Fitting a minibinder to ribosomal protein L7/L12

A surface that is oily in some places and charged in others poses an awkward chemical problem: a binder has to push water off the hydrophobic side chains without stranding the charges beside them. This site on ribosomal protein L7/L12 from Clostridium offered both a largely hydrophobic helix and a patch ringed with lysines.

The target sequence: MRYNMDYLILCVIVLYISILTNKIDSLQKHITRMNSNLIKIAKQVGIPEDPLDDELKSIIDKDGKIKAIKKCREVTGFGLKEAKDYVDNLK

The starting minibinder, 93 residues long: SPDEAMKALMVAILSIIIANTLRRLKNFVDDVDEVVKDLKKEIEEDAKKGGKKSKEEQEEEKKDLLEDVLPDYIAIVIQLERAIELLKAILNS

The two are predicted to dock like this:
């Protein structure tokens, strides 16, 4: 039946998109954790920080953490928690 | 029958989609709730220390940040609504 096949195709597409979205969300969380760990290591060995980090630190000093979180989301596309965690892990 | 087997398969797939989307929504709401609680505490602590910005100004900035997150929430809800509507259409067919 054409209607049954059309519905099946739509179900498979939506399932695929849902799975991809979950994987993307998981990867963003992993990347945020990796960046936080890299920042800790870089501070210990004195490696220069990412230009984004310098910009966010300037915003924290001038406008406060909340504005920095907003900027972080704009630049990175991070979710709200990931952006807050990123800013919180800045020194 | 083949038609009944196809319908059962579509219902099973949609059930998985709905469950996954509900988990995304729950995780999203939990993440937002955690951030809101943290920011509320941080704003109150900053007010006690006599920070540069007033508590009221920081609450307005928090509100603006949360409004910026609203499209993310709407996207998840739309996905959920579409999956439920499709499930209802299949069950009524």
């Amino acid at each position: 039946m054409r209607y049954n096949m059309d519905y099946l195709i739509l179900c498979v597409i939506v399932l695929y998109i849902s799975i991809l979205t979950n994987k993307i969300d998981s990867l963003q969380k992993h990347i945020t954790r990796m960046n936080s760990n890299l920042i800790k290591i870089a501070k210990q060995v004195g490696i220069p920080e990412d230009p984004l980090d310098d910009e966010l630190k300037s915003i924290i000093d001038k406008d406060g953490k909340i504005k920095a979180i907003k900027k972080c989301r704009e630049v990175t596309g991070f979710g709200l928690k990931e952006a807050k965690d990123y800013v919180d892990n800045l020194k | 029958s083949p038609d009944e087997a196809m319908k059962a398969l579509m219902v099973a797939i949609l059930s998985i989609i709905i469950a996954n989307t509900l988990r995304r929504l729950k995780n999203f709401v939990d993440d937002v709730d955690e951030v809101v609680k943290d920011l509320k505490k941080e704003i109150e602590e900053d007010a006690k220390k006599g920070g540069k910005k007033s508590k009221e100004e920081q609450e307005e900035e928090k509100k603006d940040l949360l409004e910026d997150v609203l499209p993310d929430y709407i996207a998840i809800v739309i996905q959920l609504e579409r999956a439920i509507e499709l499930l209802k259409a299949i069950l009524n067919s």

All structures and binding effects described here were predicted by computation, and none was measured in a laboratory.

The binder's first helix ran along the target's hydrophobic helix, then joined its second helix in covering target Ile66, Ile69 and Leu80 amid the lysines. Each round mutated the best design so far, called the parent, and was compared with it.

In round 1, predicted binding with p.Asp31Trp dropped sharply. In the parent's first helix, Asp31 had formed a salt bridge with target Lys29 and rested against target Lys81, though close to the like charge of target Glu82. The mutant could not be placed reliably on the target. A bulky indole may have been hard to fit among those charged side chains.

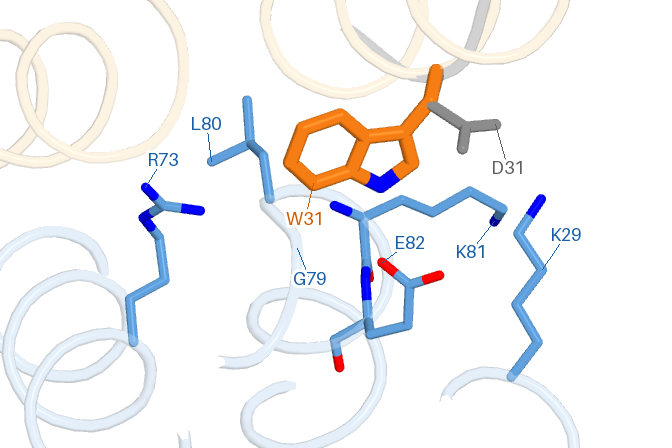
Binder p.Asp31Trp laid onto the parent's pose, with the old side chain gray, the new one orange and target residues, including Lys29, Lys81 and Glu82, blue. Here and below, any dashes link polar atoms that lie close in one sampled model; the text counts only contacts that most of the models share.

Round 2 tried p.Glu34Gln, which seemed binding-neutral in the prediction. Binder Glu34, on the first helix, had lain against target Lys81 and paired with its charge, whereas the neutral glutamine kept no steady contact. That salt bridge apparently contributed little, and the parent was kept.

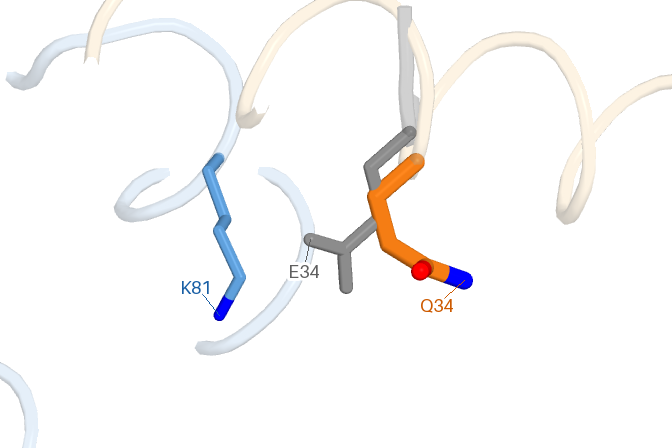
Binder p.Glu34Gln beside target Lys81.

The p.Asp64Trp mutant of round 3 was expected to bind far less avidly than the parent. Asp64, on the binder's second helix, had made a salt bridge with target Lys70. With tryptophan there, no dependable arrangement of the complex emerged. The large ring may have been the trouble, rather than simply the missing charge.

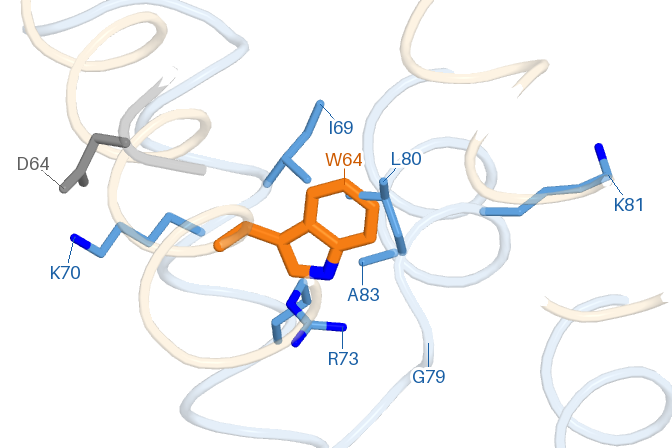
Binder p.Asp64Trp overlaid on the parent's pose, with target Ile69, Lys70, Arg73 and Leu80.

In round 4, p.Leu66Trp rendered the modelled binder much less sticky toward the target. Leu66, on the second helix of the binder, had only grazed target Leu80, yet its replacement left the binding position uncertain. So faint a contact did not explain the loss, although tryptophan might have disturbed the binder's own packing.

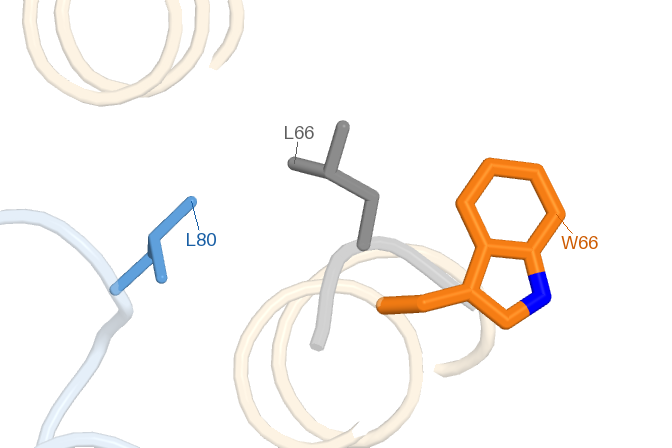
Binder p.Leu66Trp overlaid on the parent's pose, with target Leu80.

Computed binding in round 5, given p.Asp68Arg, fell steeply. Binder Asp68, on the second helix, had held target Arg73 through a salt bridge and a backbone hydrogen bond. The mutant had no trustworthy placement, plausibly because it brought a long, positive side chain up to an already positive surface.

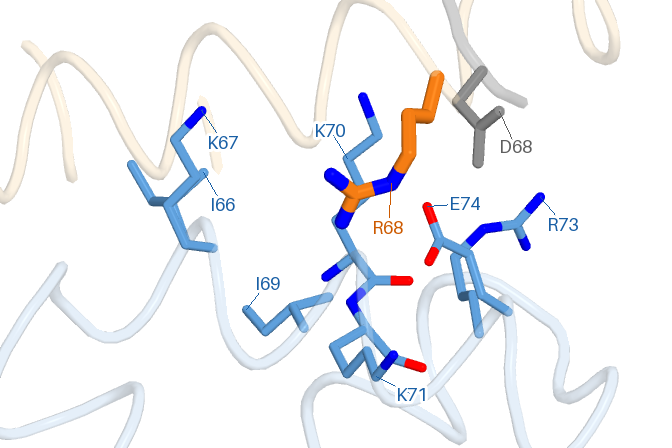
Binder p.Asp68Arg overlaid on the parent's pose, with target Lys70, Arg73 and Glu74 among the residues drawn.

Round 6 brought p.Arg82Ile, which seemed to help predicted binding. Neither arginine nor isoleucine at this second-helix position touched the target steadily, so direct contacts offered no explanation. The hydrophobic side chain may have suited the binder's own fold better. This mutant became the parent.

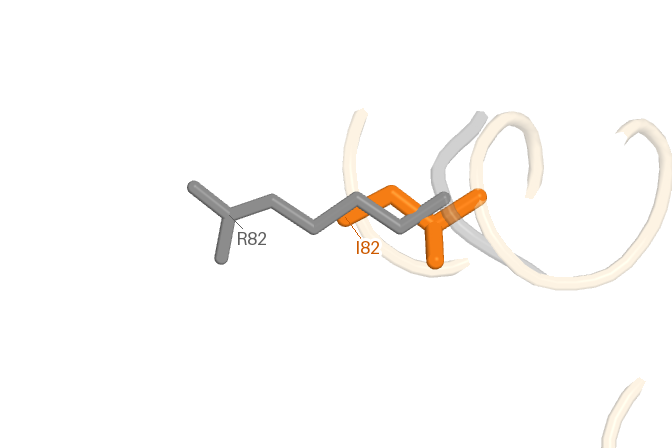
Binder p.Arg82Ile, with no target residue near enough to draw.

The p.Asp68Asn mutant of round 7 was predicted to bind far more weakly than its parent. Binder Asp68 had still been paired with target Arg73, and with asparagine the complex could no longer be modelled with confidence. Asparagine has nearly the same shape without the charge, suggesting that a side chain this short needed the charge to hold the arginine.

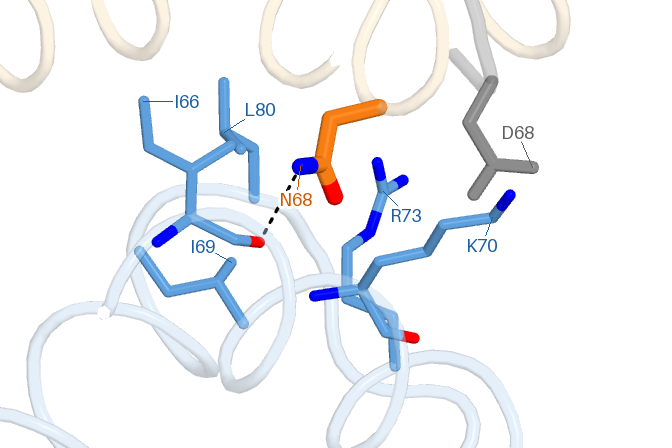
Binder p.Asp68Asn with target Ile66, Ile69, Lys70, Arg73 and Leu80.

In round 8, p.Ile13Met + p.Glu61Asp + p.Lys62Leu made the binder stickier in the model. On the first helix, Ile13 had touched target Cys11 and Leu15, while the more flexible methionine lay against target Cys11 and Val12. On the second, Asp61 kept glutamate's contacts with target Ile66 and Lys67 and added a salt bridge to that lysine. Binder position 62 only brushed target Ile66, before and after.

Elsewhere, binder Leu39 reached target Ile66 and Ile69, and binder Lys52 paired with the target's own Asp61. Binder Leu9 left target Leu8, and binder Glu42 and Asp64 lost their respective bridges to target Lys84 and Lys70. No single mutation could be credited, and all three were carried forward.

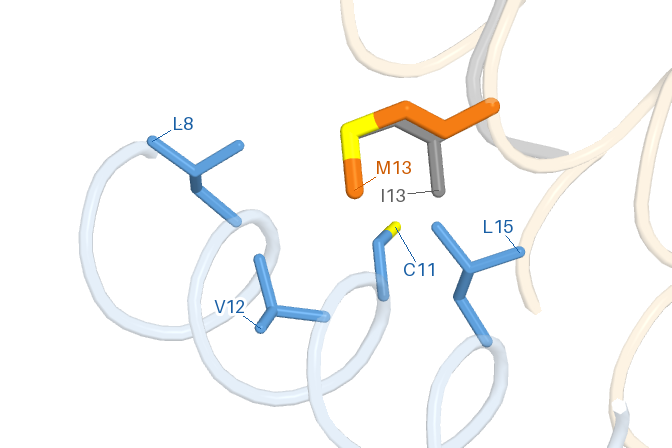
Binder p.Ile13Met with target Leu8, Cys11, Val12 and Leu15.

Predicted binding in round 9, given p.Asp31Ser + p.Ala89Leu + p.Ile90Val, stayed level. Binder Ser31 gave up the bridge to target Lys29 and barely reached target Lys81, but also escaped the like charge of target Glu82. Near the binder's end, Leu89 loosened its position's contact with target Tyr7, while Val90 settled against that ring. The parent stayed, but serine's tolerance here suggested that bulk had been tryptophan's problem at position 31.

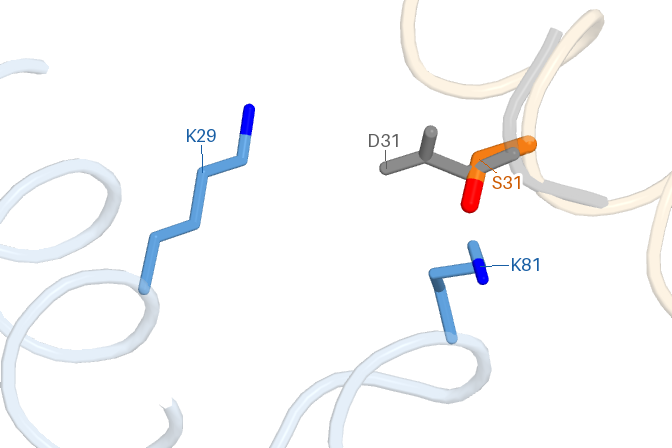
Binder p.Asp31Ser with target Lys29 and Lys81.

Round 10 tried p.Asp68Gln, which looked neutral for computed binding and was not kept. Glutamine lost the salt bridge to target Arg73 but retained the backbone hydrogen bond. It also lay against target Lys70 and Arg73, and hydrogen-bonded to the target's Arg73, Glu74 and Lys70 backbone. Being one carbon longer than asparagine may have let it reach enough partners to make up for the charge.

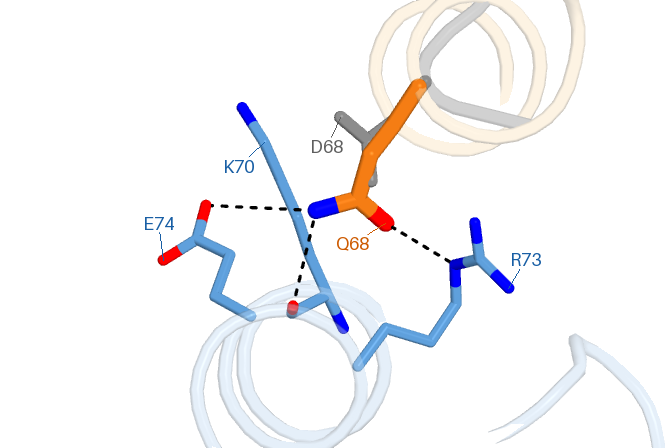
Binder p.Asp68Gln with target Lys70, Arg73 and Glu74.

The p.Arg24Leu mutant of round 11 was expected to bind much as the parent did. On the binder's first helix, Arg24 had touched target Thr21 and Asn22 and formed a salt bridge with target Asp25. Leucine kept only the threonine contact, so the charge pair appeared dispensable. The parent was unchanged.

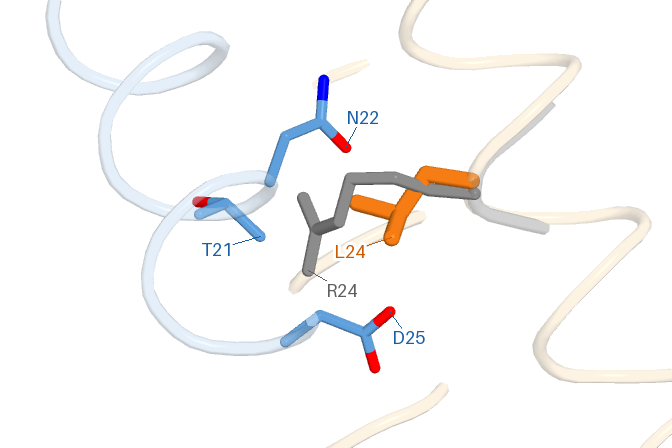
Binder p.Arg24Leu with target Thr21, Asn22 and Asp25.

In round 12, p.Glu42Gln left the modelled binder about as sticky as before. This first-helix position exchanged a salt bridge with target Lys65 for a hydrogen bond and packing against the same lysine. Its like-charge encounter with target Asp88 disappeared, but binder Asp38 now sat near that acid. These changes may have cancelled out, and the parent stayed.

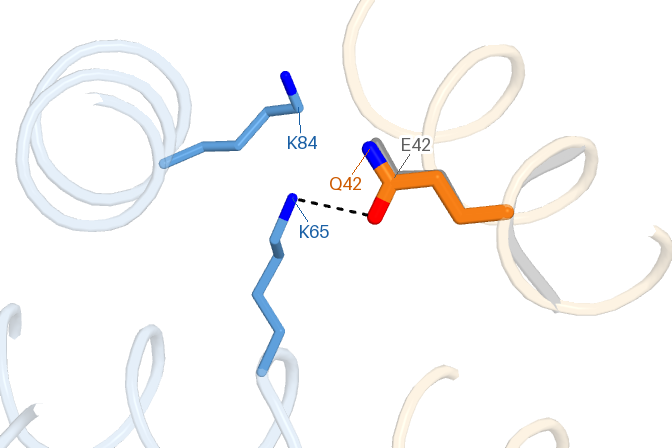
Binder p.Glu42Gln with target Lys65 and Lys84.

Computed binding in round 13, given p.Asp3Glu, held steady. At the start of the binder's first helix, Asp3 had scarcely reached target Met1, and the longer glutamate found no lasting partner. Little seemed to be at stake on this fringe, and the mutation was set aside.

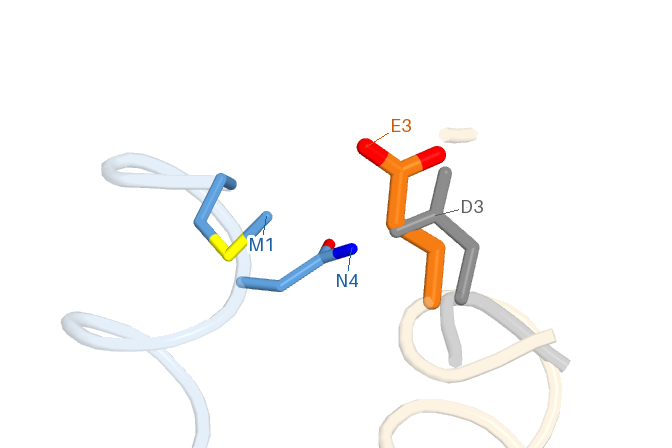
Binder p.Asp3Glu with target Met1 and Asn4.

Round 14 brought p.Glu81Ile, which seemed to leave predicted binding where it was. Neither side chain at this second-helix position engaged the target consistently. Trading a charge for isoleucine had helped next door at binder position 82, and the contacts did not explain the difference. The parent was retained.

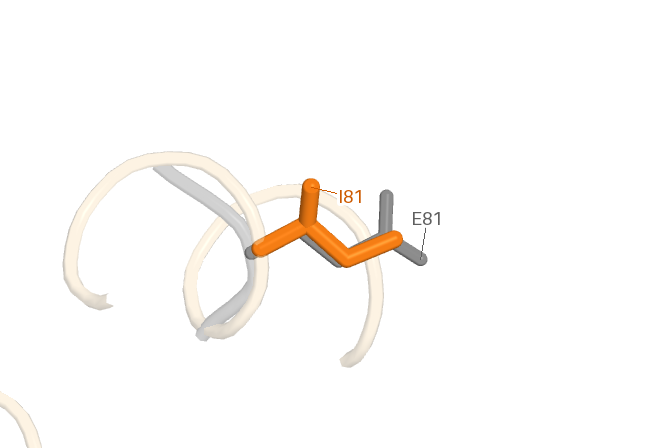
Binder p.Glu81Ile, with no target residue close enough to show.

The p.Met10Gln + p.Val32Thr + p.Asp38Lys mutant of round 15 was predicted to bind about as avidly as the parent. All three mutations lay on the first helix. Binder Met10 had covered target Tyr7, Leu8 and Cys11, whereas glutamine kept the leucine contact and hydrogen-bonded to the backbone of target Asn4. Threonine, similar in shape to valine, still met target Leu80. Binder Lys38 lost aspartate's bridge to target Lys84, but binder Glu42 picked up that lysine and binder Asp31 paired with target Lys81. Neighbouring acids may thus have compensated. None of the three was kept.

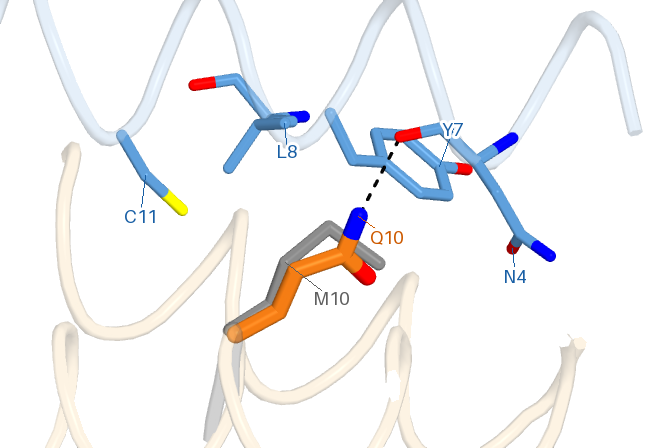
Binder p.Met10Gln with target Asn4, Tyr7, Leu8 and Cys11.

In round 16, p.Ile17Ala rendered the binder stickier in the prediction. Alanine still touched target Val14 and Leu15, as isoleucine had, and its first-helix neighbours gained contacts. Binder Leu14 met target Val14, binder Ile16 met target Leu15, and binder Asn20 made a backbone hydrogen bond with target Asn22. The smaller side chain probably let the helices nestle closer. In the binder's loop, Lys52 lost its bridge to target Asp61 and Lys53 its packing against target Asp63. This mutant became the parent.

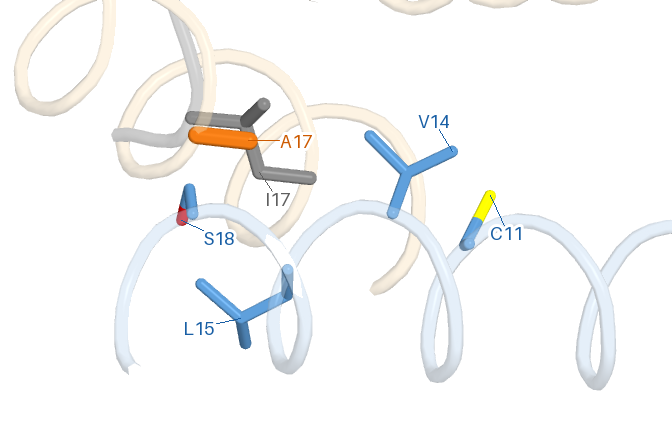
Binder p.Ile17Ala with target Cys11, Val14, Leu15 and Ser18.

Predicted binding in round 17, given p.Ile16Val + p.Leu86Arg + p.Ser93Val, dropped heavily. On the binder's second helix, Leu86 had nestled against target Tyr7, Leu10 and Cys11, where arginine made no stable contact. Binder Val16 lost target Leu15, and Val93 at the binder's tip lost serine's hydrogen bond and packing with target Tyr3. The whole binder shifted, taking its Met6 off target Leu8 and its Met10 off target Tyr7 and Leu8. A charge facing an oily patch was a likely cause, but it was never tested alone.

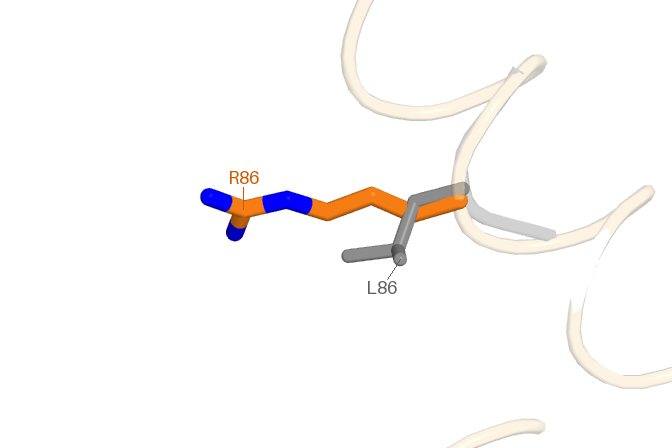
Binder p.Leu86Arg, with the parent laid onto the new pose and no target residue near enough to draw.

Round 18 tried p.Lys7Leu + p.Leu62Phe + p.Ala89Glu, which together seemed binding-neutral in the model. Binder Leu7 lost lysine's contact with target Tyr3, while binder Glu89 gained packing and a hydrogen bond with target Tyr7, where alanine had lacked a steady partner. Binder Phe62, like leucine, only skimmed target Ile66. The gain may have offset the loss, and the parent stayed.

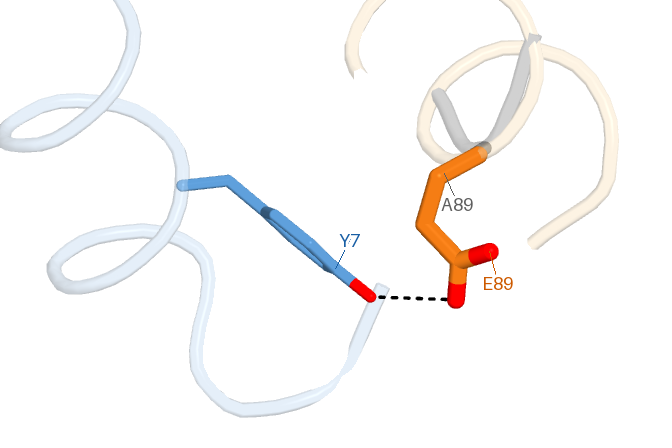
Binder p.Ala89Glu beside target Tyr7.

The p.Ala17Asn mutant of round 19 was expected to bind less avidly than the parent. Asparagine still touched target Val14 and hydrogen-bonded to its backbone and to target Ser18, but lost target Leu15. Binder Leu14 and Ile16 came away from target Val14 and Leu15, and binder Asn20 lost its hydrogen bond to target Ser18. The new polar bonds apparently could not repay the loss of close hydrophobic packing, so alanine remained.

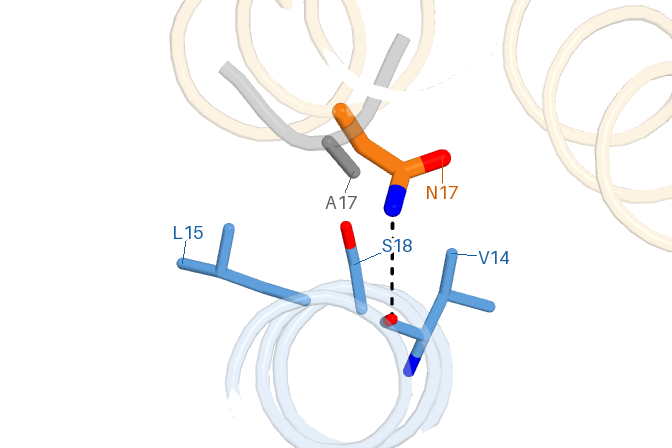
Binder p.Ala17Asn with target Val14, Leu15 and Ser18.

The best design overall came from round 16 and carried p.Ile13Met + p.Ile17Ala + p.Glu61Asp + p.Lys62Leu + p.Arg82Ile. It was predicted to bind far better than the start, with a confidently modelled interface.

Its sequence: SPDEAMKALMVAMLSIAIANTLRRLKNFVDDVDEVVKDLKKEIEEDAKKGGKKSKEEQEEDLKDLLEDVLPDYIAIVIQLEIAIELLKAILNS

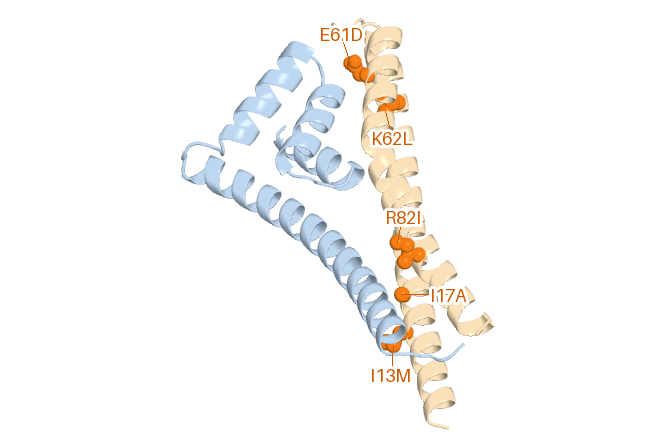
The whole final complex, with the target pale blue, the binder pale orange and side chains that differ from the start as orange spheres.

Along the target's hydrophobic helix, from Tyr7 to Leu15, the predictions favored a close, mostly nonpolar fit, supplied by binder Met10, Met13, Leu14, Ile16, Ala17 and Leu86. The clearest preference was for a small side chain at position 17, where alanine beat both isoleucine and asparagine. Binder Val32, Val35, Leu39, Leu65 and Val69 covered the patch around target Ile66, Ile69 and Leu80, though most were never varied. Away from the interface, isoleucine was preferred to arginine at binder position 82.

Among the polar contacts, the predictions favored a partner for target Arg73 at binder position 68, either aspartate or the longer, hydrogen-bonding glutamine. Binder Asp61 opposite target Lys67 was supported only as part of a combination, as was Met13, while the salt bridges from binder positions 24, 34 and 42 could each be given up. The changes to avoid, by these predictions, were arginine or asparagine at binder position 68, tryptophan at 31, 64 or 66, and probably a charge in place of Leu86.